# Reading an antibody interface with HPr

The binder covers a mixed surface on an HPr family phosphocarrier protein from Bacillus mesophilus: a largely hydrophobic helical face, an adjoining strand, and lysines around the rim. It is an antibody Fv, with heavy (HC) and light (LC) variable domains numbered sequentially along each chain. All structures here are computed, and every effect on binding is a judgment from a predicted interface, not a measurement.

Target: MKSGRINAKDMVTIVQTANNFKSSIVLHVENKIVDVKSFLGLTVSLLSKSSPYKLEVHGDDEEVAKKEMKEAFKEYGIEVEV

Starting binder: VH: QVQLVQSGAEVKKPGSSVKVSCKASGGTFRDTYVSWVRQAPGQGLEWMGWIVPTLNMPNYAQKFQGRVIITADESSNTAYMELNSLKSEDTAVYYCAKHEFGIYYDSDGNPEYLAPIWGQGTMVTVSS VL: DIVLTQTPLSLPVSLGDQASISCRSSQSLSKRYGNTKLHWYLQKPGQSPKLLIYKVSNRASGVPDRFSGSGSGTDFTLKISRVEAEDLGVYFCSQETILAEYTFGAGTKLELK

Computed backbone of the complex, before any changes:
Amino acid sequence: MKSGRINAKDMVTIVQTANNFKSSIVLHVENKIVDVKSFLGLTVSLLSKSSPYKLEVHGDDEEVAKKEMKEAFKEYGIEVEV
Amino acid sequence: QVQLVQSGAEVKKPGSSVKVSCKASGGTFRDTYVSWVRQAPGQGLEWMGWIVPTLNMPNYAQKFQGRVIITADESSNTAYMELNSLKSEDTAVYYCAKHEFGIYYDSDGNPEYLAPIWGQGTMVTVSS
Amino acid sequence: DIVLTQTPLSLPVSLGDQASISCRSSQSLSKRYGNTKLHWYLQKPGQSPKLLIYKVSNRASGVPDRFSGSGSGTDFTLKISRVEAEDLGVYFCSQETILAEYTFGAGTKLELK
Repeated sequence: MKSGRINAKDMVTIVQTANNFKSSIVLHVENKIVDVKSFLGLTVSLLSKSSPYKLEVHGDDEEVAKKEMKEAFKEYGIEVEV
Repeated sequence: QVQLVQSGAEVKKPGSSVKVSCKASGGTFRDTYVSWVRQAPGQGLEWMGWIVPTLNMPNYAQKFQGRVIITADESSNTAYMELNSLKSEDTAVYYCAKHEFGIYYDSDGNPEYLAPIWGQGTMVTVSS
Repeated sequence: DIVLTQTPLSLPVSLGDQASISCRSSQSLSKRYGNTKLHWYLQKPGQSPKLLIYKVSNRASGVPDRFSGSGSGTDFTLKISRVEAEDLGVYFCSQETILAEYTFGAGTKLELK
């Protein structure tokens, strides 16, 4: 697993990937729930909060979305539970 | 109730600088960003930039890049916008607005959108 | 950069009229499955702007149901089914990029005939 620093450009890519899916995609972190399709909410969560990160995905395409989103986060060294 | 209170009106000479403050009372900057928007007399709204206070991470509109500095002091719940090299066309009311980016649920479990909270505005007049 | 063109710039009405305000974007704001970040604000005389409609069609908390938003692509509309005195002021459409960078239309002044 490659270690990497999270930066704002990485978050744009993750948000754009999330926007390919009809499903709602939210991240649970600490005491907050943020929309993965929201750049600022996602960025602040990943830069200022600690694991664990849990994805909650609901919708017609949720199984594909779960798989693709887990991989999208992993590409930047971010492990999420689904 | 969360309120944003801005500093008072200012009269400035061309070439000088102004620093407008925006204090949040009844809330915090945690999980928010603060935007700055100005409005020249009789004109529309113009976005200047935002800051994520907890990360000290600003973003500026291209028009203001190099002239505007947006900062925040999380310990005092105050954001600041400084505009340098003032010109007469910088005469405007300057607003701050605080935006929430978390998802909140009401007592019935439904997601609730939290609209931005706006400051009262600060008139800055630039004249010779 | 995206330009938002509002029409009309001035909309004289009588109380009780239906009002319709258009916002046209220089580029499509459509998202495949993401939210179109097209918003509407009302600025009453002497007040700060207030959010009315977010993401095309969603009313902000406390906004009466006589306000509705619609549209897609480049064409968006705000409608008021029965204008009341408290609705007078300047309406702005805005768009928000993925990075929360805003642009605004020039505004539409809703005023009494």

At the outset, HC Tyr33, Trp50 and Phe101 and LC Ala100 surround target Leu40. HC Ile103 lies along the strand at target Ile33, while LC Leu99 meets target Phe39. Each design is built on and compared with the working design, the best so far.

## The helical face and its charged rim

Design 1 is HC F101S, which is predicted to destabilize the complex. Phenylalanine in this CDR-H3 position covers target Leu40, Gly41 and Val44. Serine no longer reaches Leu40, and HC Leu55 and Ile103 also lose contacts. A small polar side chain probably covers this hydrophobic patch poorly. Phenylalanine stays.

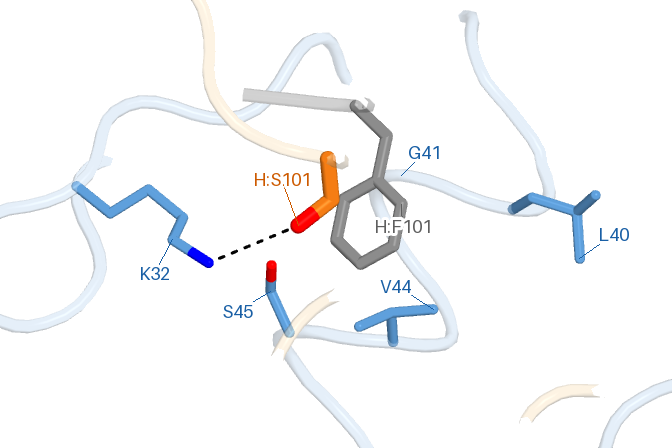
HC F101S beside target Leu40, Gly41 and Val44, with the old side chain gray, the new one orange and target residues blue. Each close-up shows one of several predicted models, with close polar atoms joined by dashes; the description keeps to bonds found in a majority of the models.

Design 2 pairs HC D31Q with LC R32K, and scoring suggests much poorer binding. HC Asp31, in CDR-H1, forms salt bridges with target Lys32 and Lys49; neutral glutamine merely rests against Lys32. LC residue 32 only grazes the target either way, while HC Ile103 loses much of its hold on the strand. The missing charge is a plausible but unisolated cause, and both mutations are dropped.

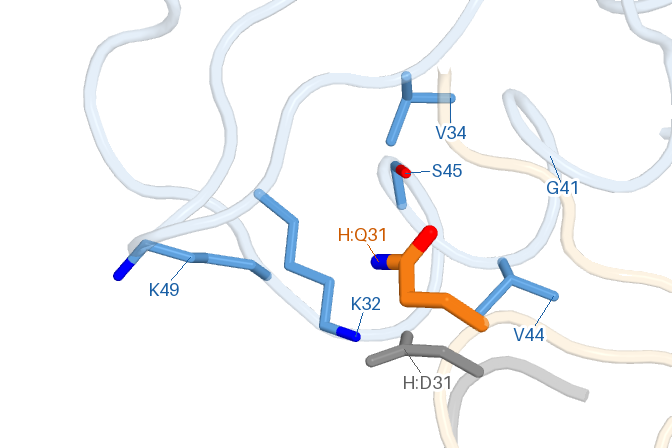
HC D31Q near target Lys32 and Lys49.

Design 3 combines HC D31K and HC Y105D, and there is reason to expect far weaker binding. The complex cannot be modelled reliably, so the new contacts are unknown. Chemically, one mutation brings positive charge toward the target's lysines, and the other puts a carboxylate where tyrosine covered target Ile33. Neither is kept.

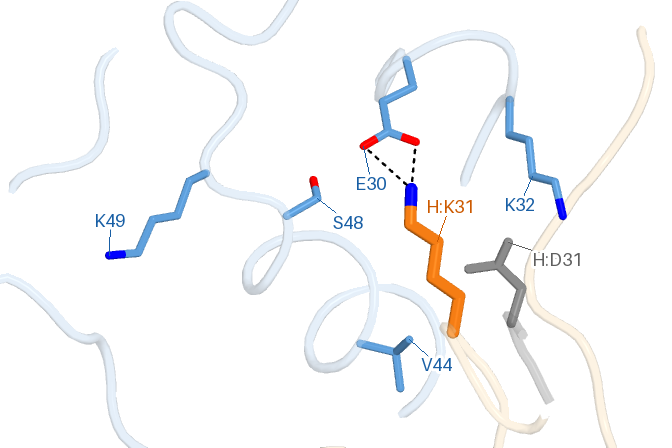
HC D31K with target Glu30, Lys32 and Lys49.

## The third loops and the Leu40 contact

Design 4, HC L114Y with LC L99I, is predicted to stabilize the complex. HC residue 114 has no consistent target contact before or after, and LC Ile99 in CDR-L3 meets target Phe39 as leucine did. The differences lie elsewhere: HC Glu100 takes over the salt bridge to target Lys32 from Asp31, and HC Tyr113 hydrogen bonds to target Asp35, while HC Ile103 loses some strand contact. CDR-H3 may settle differently, but neither mutation can be credited alone. This becomes the working design.

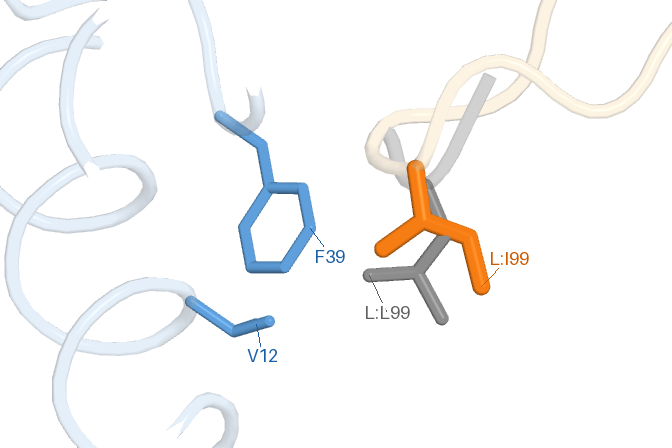
LC L99I beside target Val12 and Phe39.

Design 5 is HC Y33P, for which scoring suggests much poorer binding. Proline still touches target Leu40, but the binder sits differently, losing the HC Leu55 contact with target Val44 and the HC Glu100 salt bridge. Tyrosine's broad ring may help seat the binder in a way that proline, which also restricts the backbone, cannot. Tyrosine is retained.

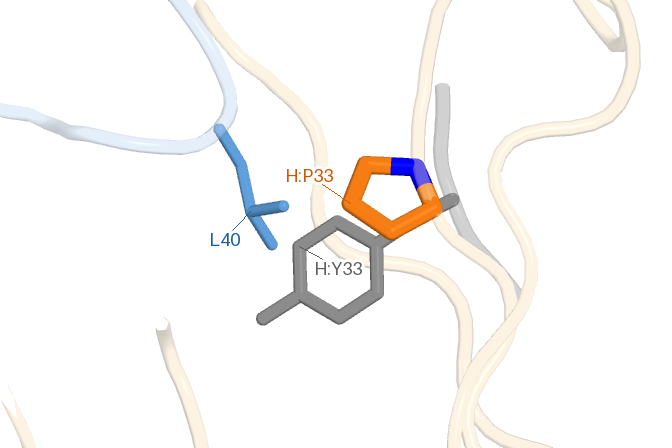
HC Y33P beside target Leu40.

Design 6 joins HC D31Y to HC L55D, and binding is expected to be far weaker. Tyr31 gives up the salt bridge to target Lys49 but touches more surface and hydrogen bonds to target Glu30. Asp55, in CDR-H2, leaves target Val44 and pairs with target Arg5. These new contacts apparently do not repay the lost ones, and the pair is discarded.

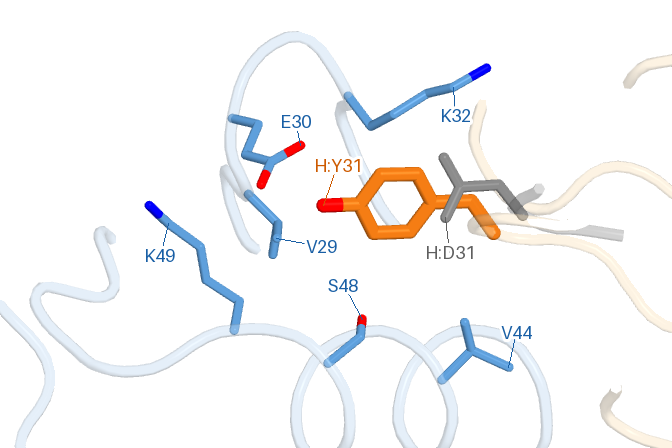
HC D31Y among target Val29, Glu30, Lys32, Val44 and Lys49.

Design 7, LC I99W, leaves the predicted stability about unchanged. Tryptophan keeps target Phe39 and reaches Val12, but LC Ala100 loses target Leu40. The site seems to have room for a large hydrophobic group without rewarding it. Isoleucine stays.

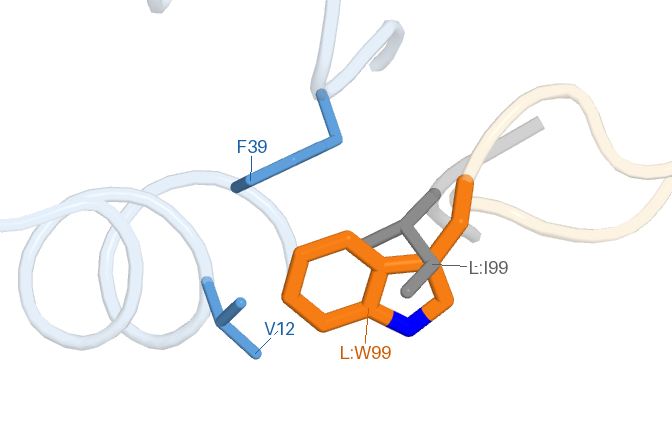
LC I99W beside target Val12 and Phe39.

## The edges of the helical face

Design 8 is HC L55D alone, and scoring suggests much poorer binding. Leucine lies against target Val44 and Leu47, whereas aspartate keeps only Leu47. Holding a charge against nonpolar side chains probably costs hydration without supplying a partner. The mutation is dropped, and since it is damaging alone, design 6 says little about HC D31Y.

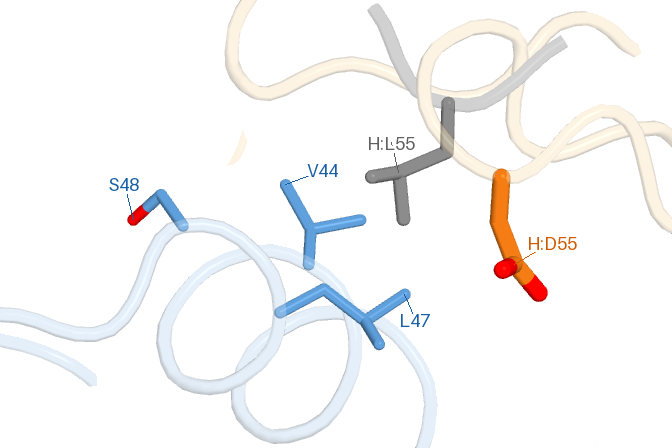
HC L55D near target Val44, Leu47 and Ser48.

Design 9 combines HC E100N and LC I99S, giving reason to expect weaker binding. Asn100 loses the salt bridge to target Lys32, although HC Asp31 picks it up. Ser99 only brushes target Phe39. Reduced hydrophobic cover is a reasonable suspect, but the two effects cannot be separated. Neither mutation is kept.

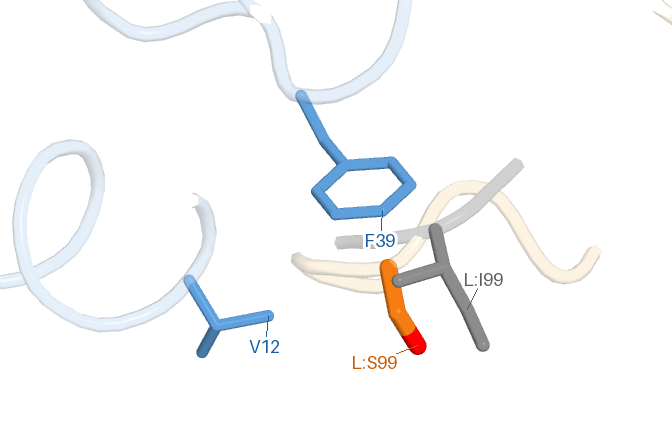
LC I99S near target Val12 and Phe39.

Design 10, HC L55F with LC Y33N, is predicted to destabilize the complex. Phe55 meets the same target residues as leucine. In CDR-L1, Tyr33 lies across target Asn20, Phe21 and Lys22; asparagine hydrogen bonds to the backbone of target Asn19 but loses Lys22. That bond may be poor compensation for a ring, though Phe55 could also contribute. The working design stands.

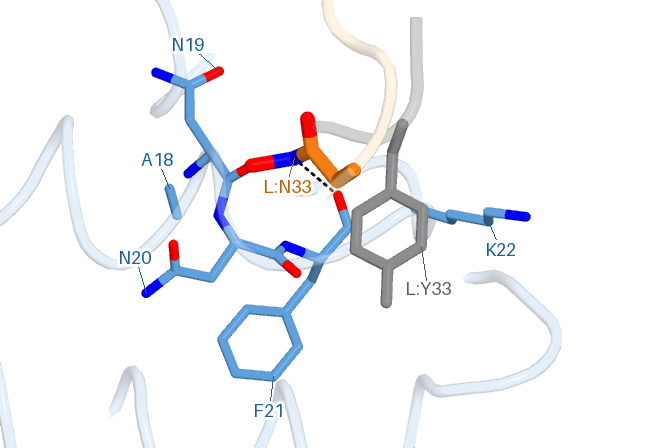
LC Y33N beside target Asn19, Asn20, Phe21 and Lys22.

Design 11 pairs HC D31P with HC L55F, and scoring suggests much poorer binding. Pro31 loses target Lys32 and Lys49, while Phe55 retains Leu47 but not Val44. The polar links from HC Glu100 and Tyr113 also disappear, suggesting a disturbance that spreads into CDR-H3. Both mutations are set aside.

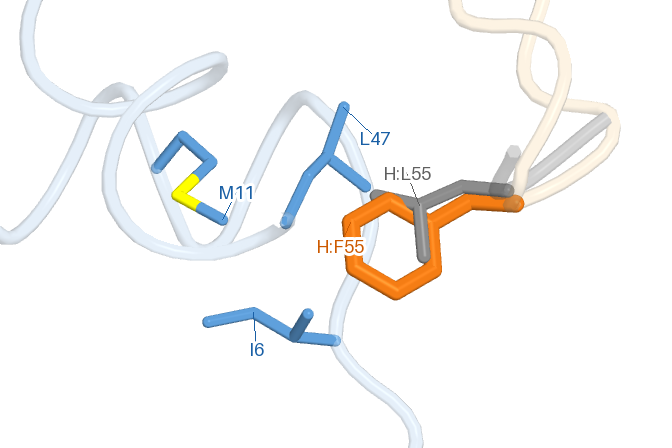
HC L55F with target Ile6, Met11 and Leu47, with the old binder superimposed on the new pose.

Design 12 combines HC Y113F and LC Y33F, and binding is expected to weaken. Each mutation removes a hydroxyl. LC Phe33 preserves the ring's contacts, but HC Phe113 cannot hydrogen bond to target Asp35 and loses touch with it. The HC Glu100 salt bridge also goes. This points tentatively to the HC mutation, and both tyrosines stay.

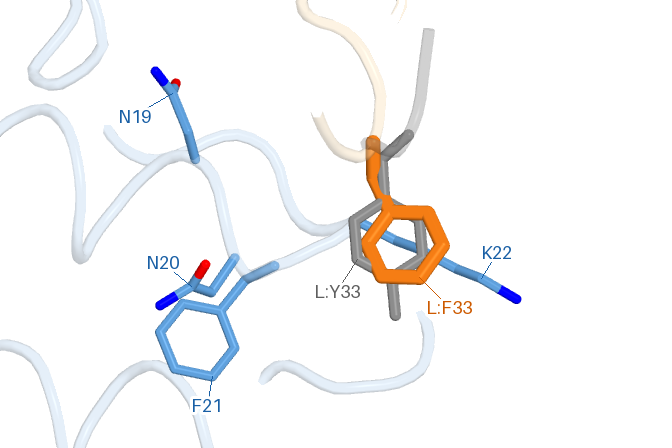
LC Y33F beside target Asn20, Phe21 and Lys22.

## The patch around Leu40 and Val44

Design 13, HC F101Y, is predicted to destabilize the complex. Tyrosine covers target Leu40, Gly41 and Val44 as phenylalanine does, but the backbone hydrogen bond to target Lys32 is lost. The added hydroxyl may suit these nonpolar surroundings poorly, and it is not adopted.

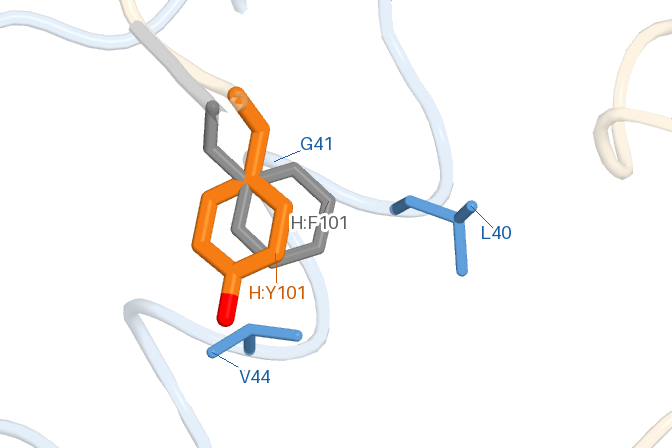
HC F101Y against target Leu40, Gly41 and Val44.

Design 14 is HC F101L, for which scoring suggests better binding. Leucine covers the same patch and also loses that backbone bond, so the bond alone cannot explain design 13. HC Tyr105 gains a hydrogen bond to target Glu56, while the HC Glu100 salt bridge lapses. Taken with serine and tyrosine, the result suggests a preference for a fully nonpolar side chain, with flexible leucine perhaps fitting better than a ring. This becomes the working design.

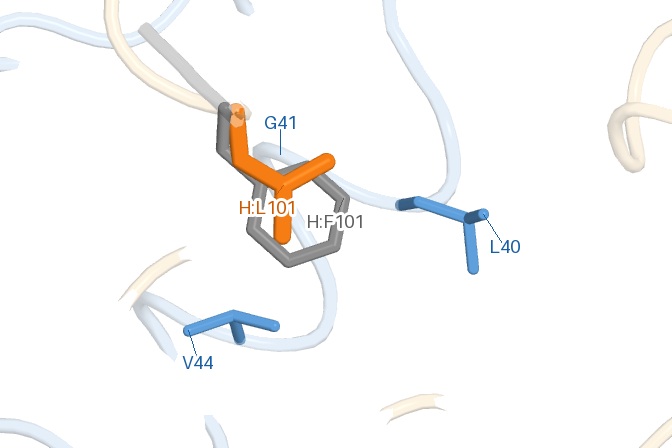
HC F101L against target Leu40, Gly41 and Val44.

Design 15 combines HC Y33L and LC Y33F, and there is reason to expect far weaker binding. Both new residues keep their predecessors' partners, so direct contacts do not explain the result. Elsewhere, HC Leu55, Leu101 and Ile103 lose target Val44, Gly41 and Val26 respectively. As in design 5, replacing HC Tyr33 may unseat the binder, although here it is not changed alone. Neither mutation is kept.

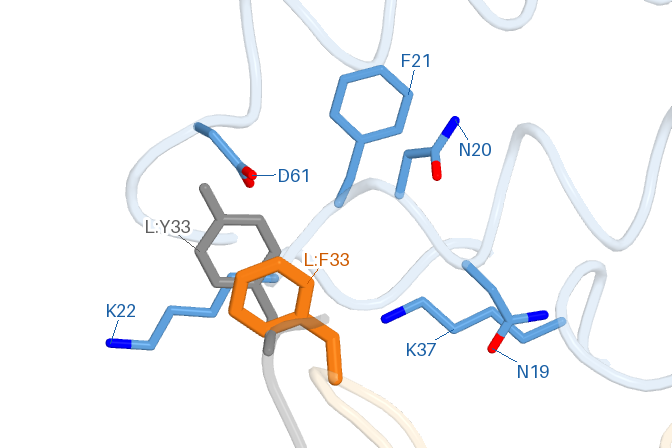
LC Y33F beside target Asn19, Asn20, Phe21 and Lys22.

Design 16, HC V52I with HC P111H, is predicted to destabilize the complex greatly. Ile52 turns a glancing approach to target Val44 into a firm contact, while His111 loses proline's contact with target Ser24. Crowding in CDR-H2 or lost rigidity in CDR-H3 could be responsible. Both mutations are dropped.

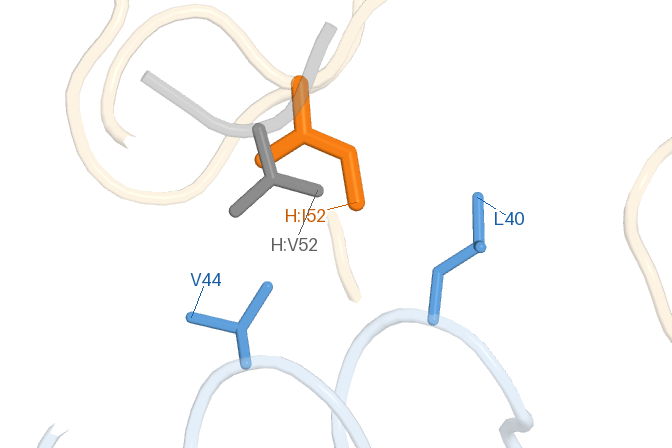
HC V52I near target Leu40 and Val44.

## The strand and the light-chain flank

Design 17 pairs HC G102L with HC A115P, and scoring suggests better binding. Glycine only skims target Ile33 and Val34, whereas leucine rests against Lys32, whose long side chain offers nonpolar surface. Pro115, like alanine, stays off the target but may stiffen CDR-H3. HC Asp31 regains its salt bridge to target Lys32, though HC Tyr105 and Tyr113 lose their hydrogen bonds. The credit belongs to the pair, and both enter the working design.

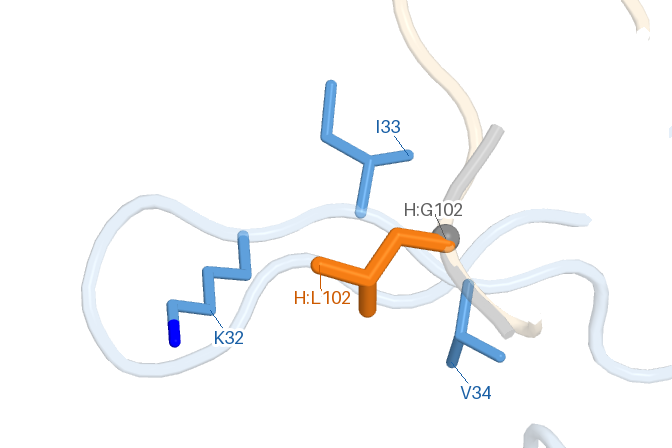
HC G102L beside target Lys32, Ile33 and Val34.

Design 18 combines LC R32S and LC I98H, and binding is expected to be far weaker. Ser32 adds hydrogen bonds to target Lys37 and the Phe21 backbone, and His98 gains a backbone bond to target Phe39. However, of the helix residues isoleucine covers, target Val12, Val15 and Gln16, histidine keeps only Val15. HC Asp31 also loses target Lys49. The new bonds apparently cannot offset these losses, and the pair is discarded.

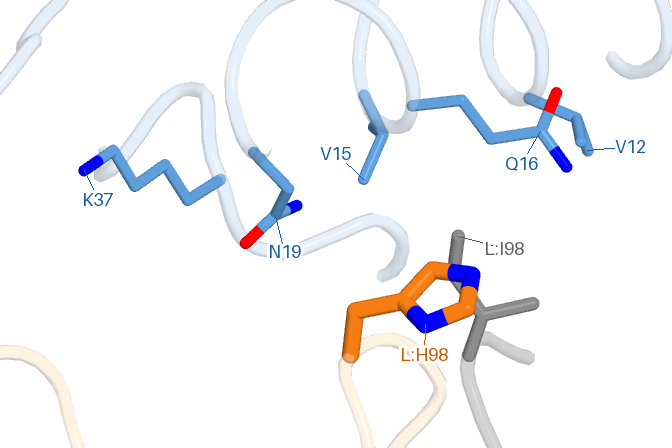
LC I98H near target Val12, Val15 and Gln16.

## What the target asks of a binder

Design 17 is the best overall, carrying HC F101L, G102L, L114Y and A115P and LC L99I. Its interface is modelled with confidence, and its predicted binding is far better than that of the starting binder.

Final binder: VH: QVQLVQSGAEVKKPGSSVKVSCKASGGTFRDTYVSWVRQAPGQGLEWMGWIVPTLNMPNYAQKFQGRVIITADESSNTAYMELNSLKSEDTAVYYCAKHELLIYYDSDGNPEYYPPIWGQGTMVTVSS VL: DIVLTQTPLSLPVSLGDQASISCRSSQSLSKRYGNTKLHWYLQKPGQSPKLLIYKVSNRASGVPDRFSGSGSGTDFTLKISRVEAEDLGVYFCSQETIIAEYTFGAGTKLELK

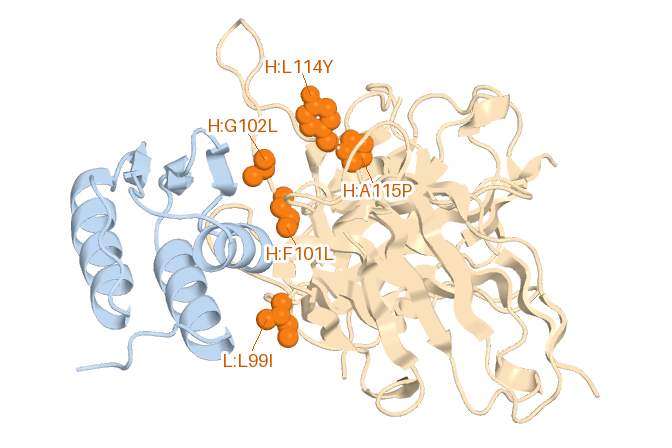
The final complex, with the target pale blue, the binder pale orange and side chains that differ from the start as orange spheres.

The predictions favor hydrophobic cover of the helical face. That means leucine at HC 101 over target Leu40, Gly41 and Val44, tyrosine at HC 33 alongside Trp50 against Leu40, and leucine at HC 55 against Leu47. On the light chain, they favor a hydrophobic residue at 99 for target Phe39, with no gain from extra bulk. Paired mutations give less direct support for keeping LC Ile98 on the helix and LC Tyr33 over target Asn20 to Lys22.

Along the strand, the favored design retains HC Ile103 and its backbone bond to target Ile33, and adds Leu102 together with Pro115. At the rim it keeps HC Asp31 facing target Lys32 and Lys49; every replacement fares poorly, though always alongside another mutation.

The predictions argue against charge at HC 55, hydroxyl-bearing residues at HC 101 and proline at HC 33. More generally, they disfavor giving up hydrophobic cover on this surface in exchange for scattered polar bonds.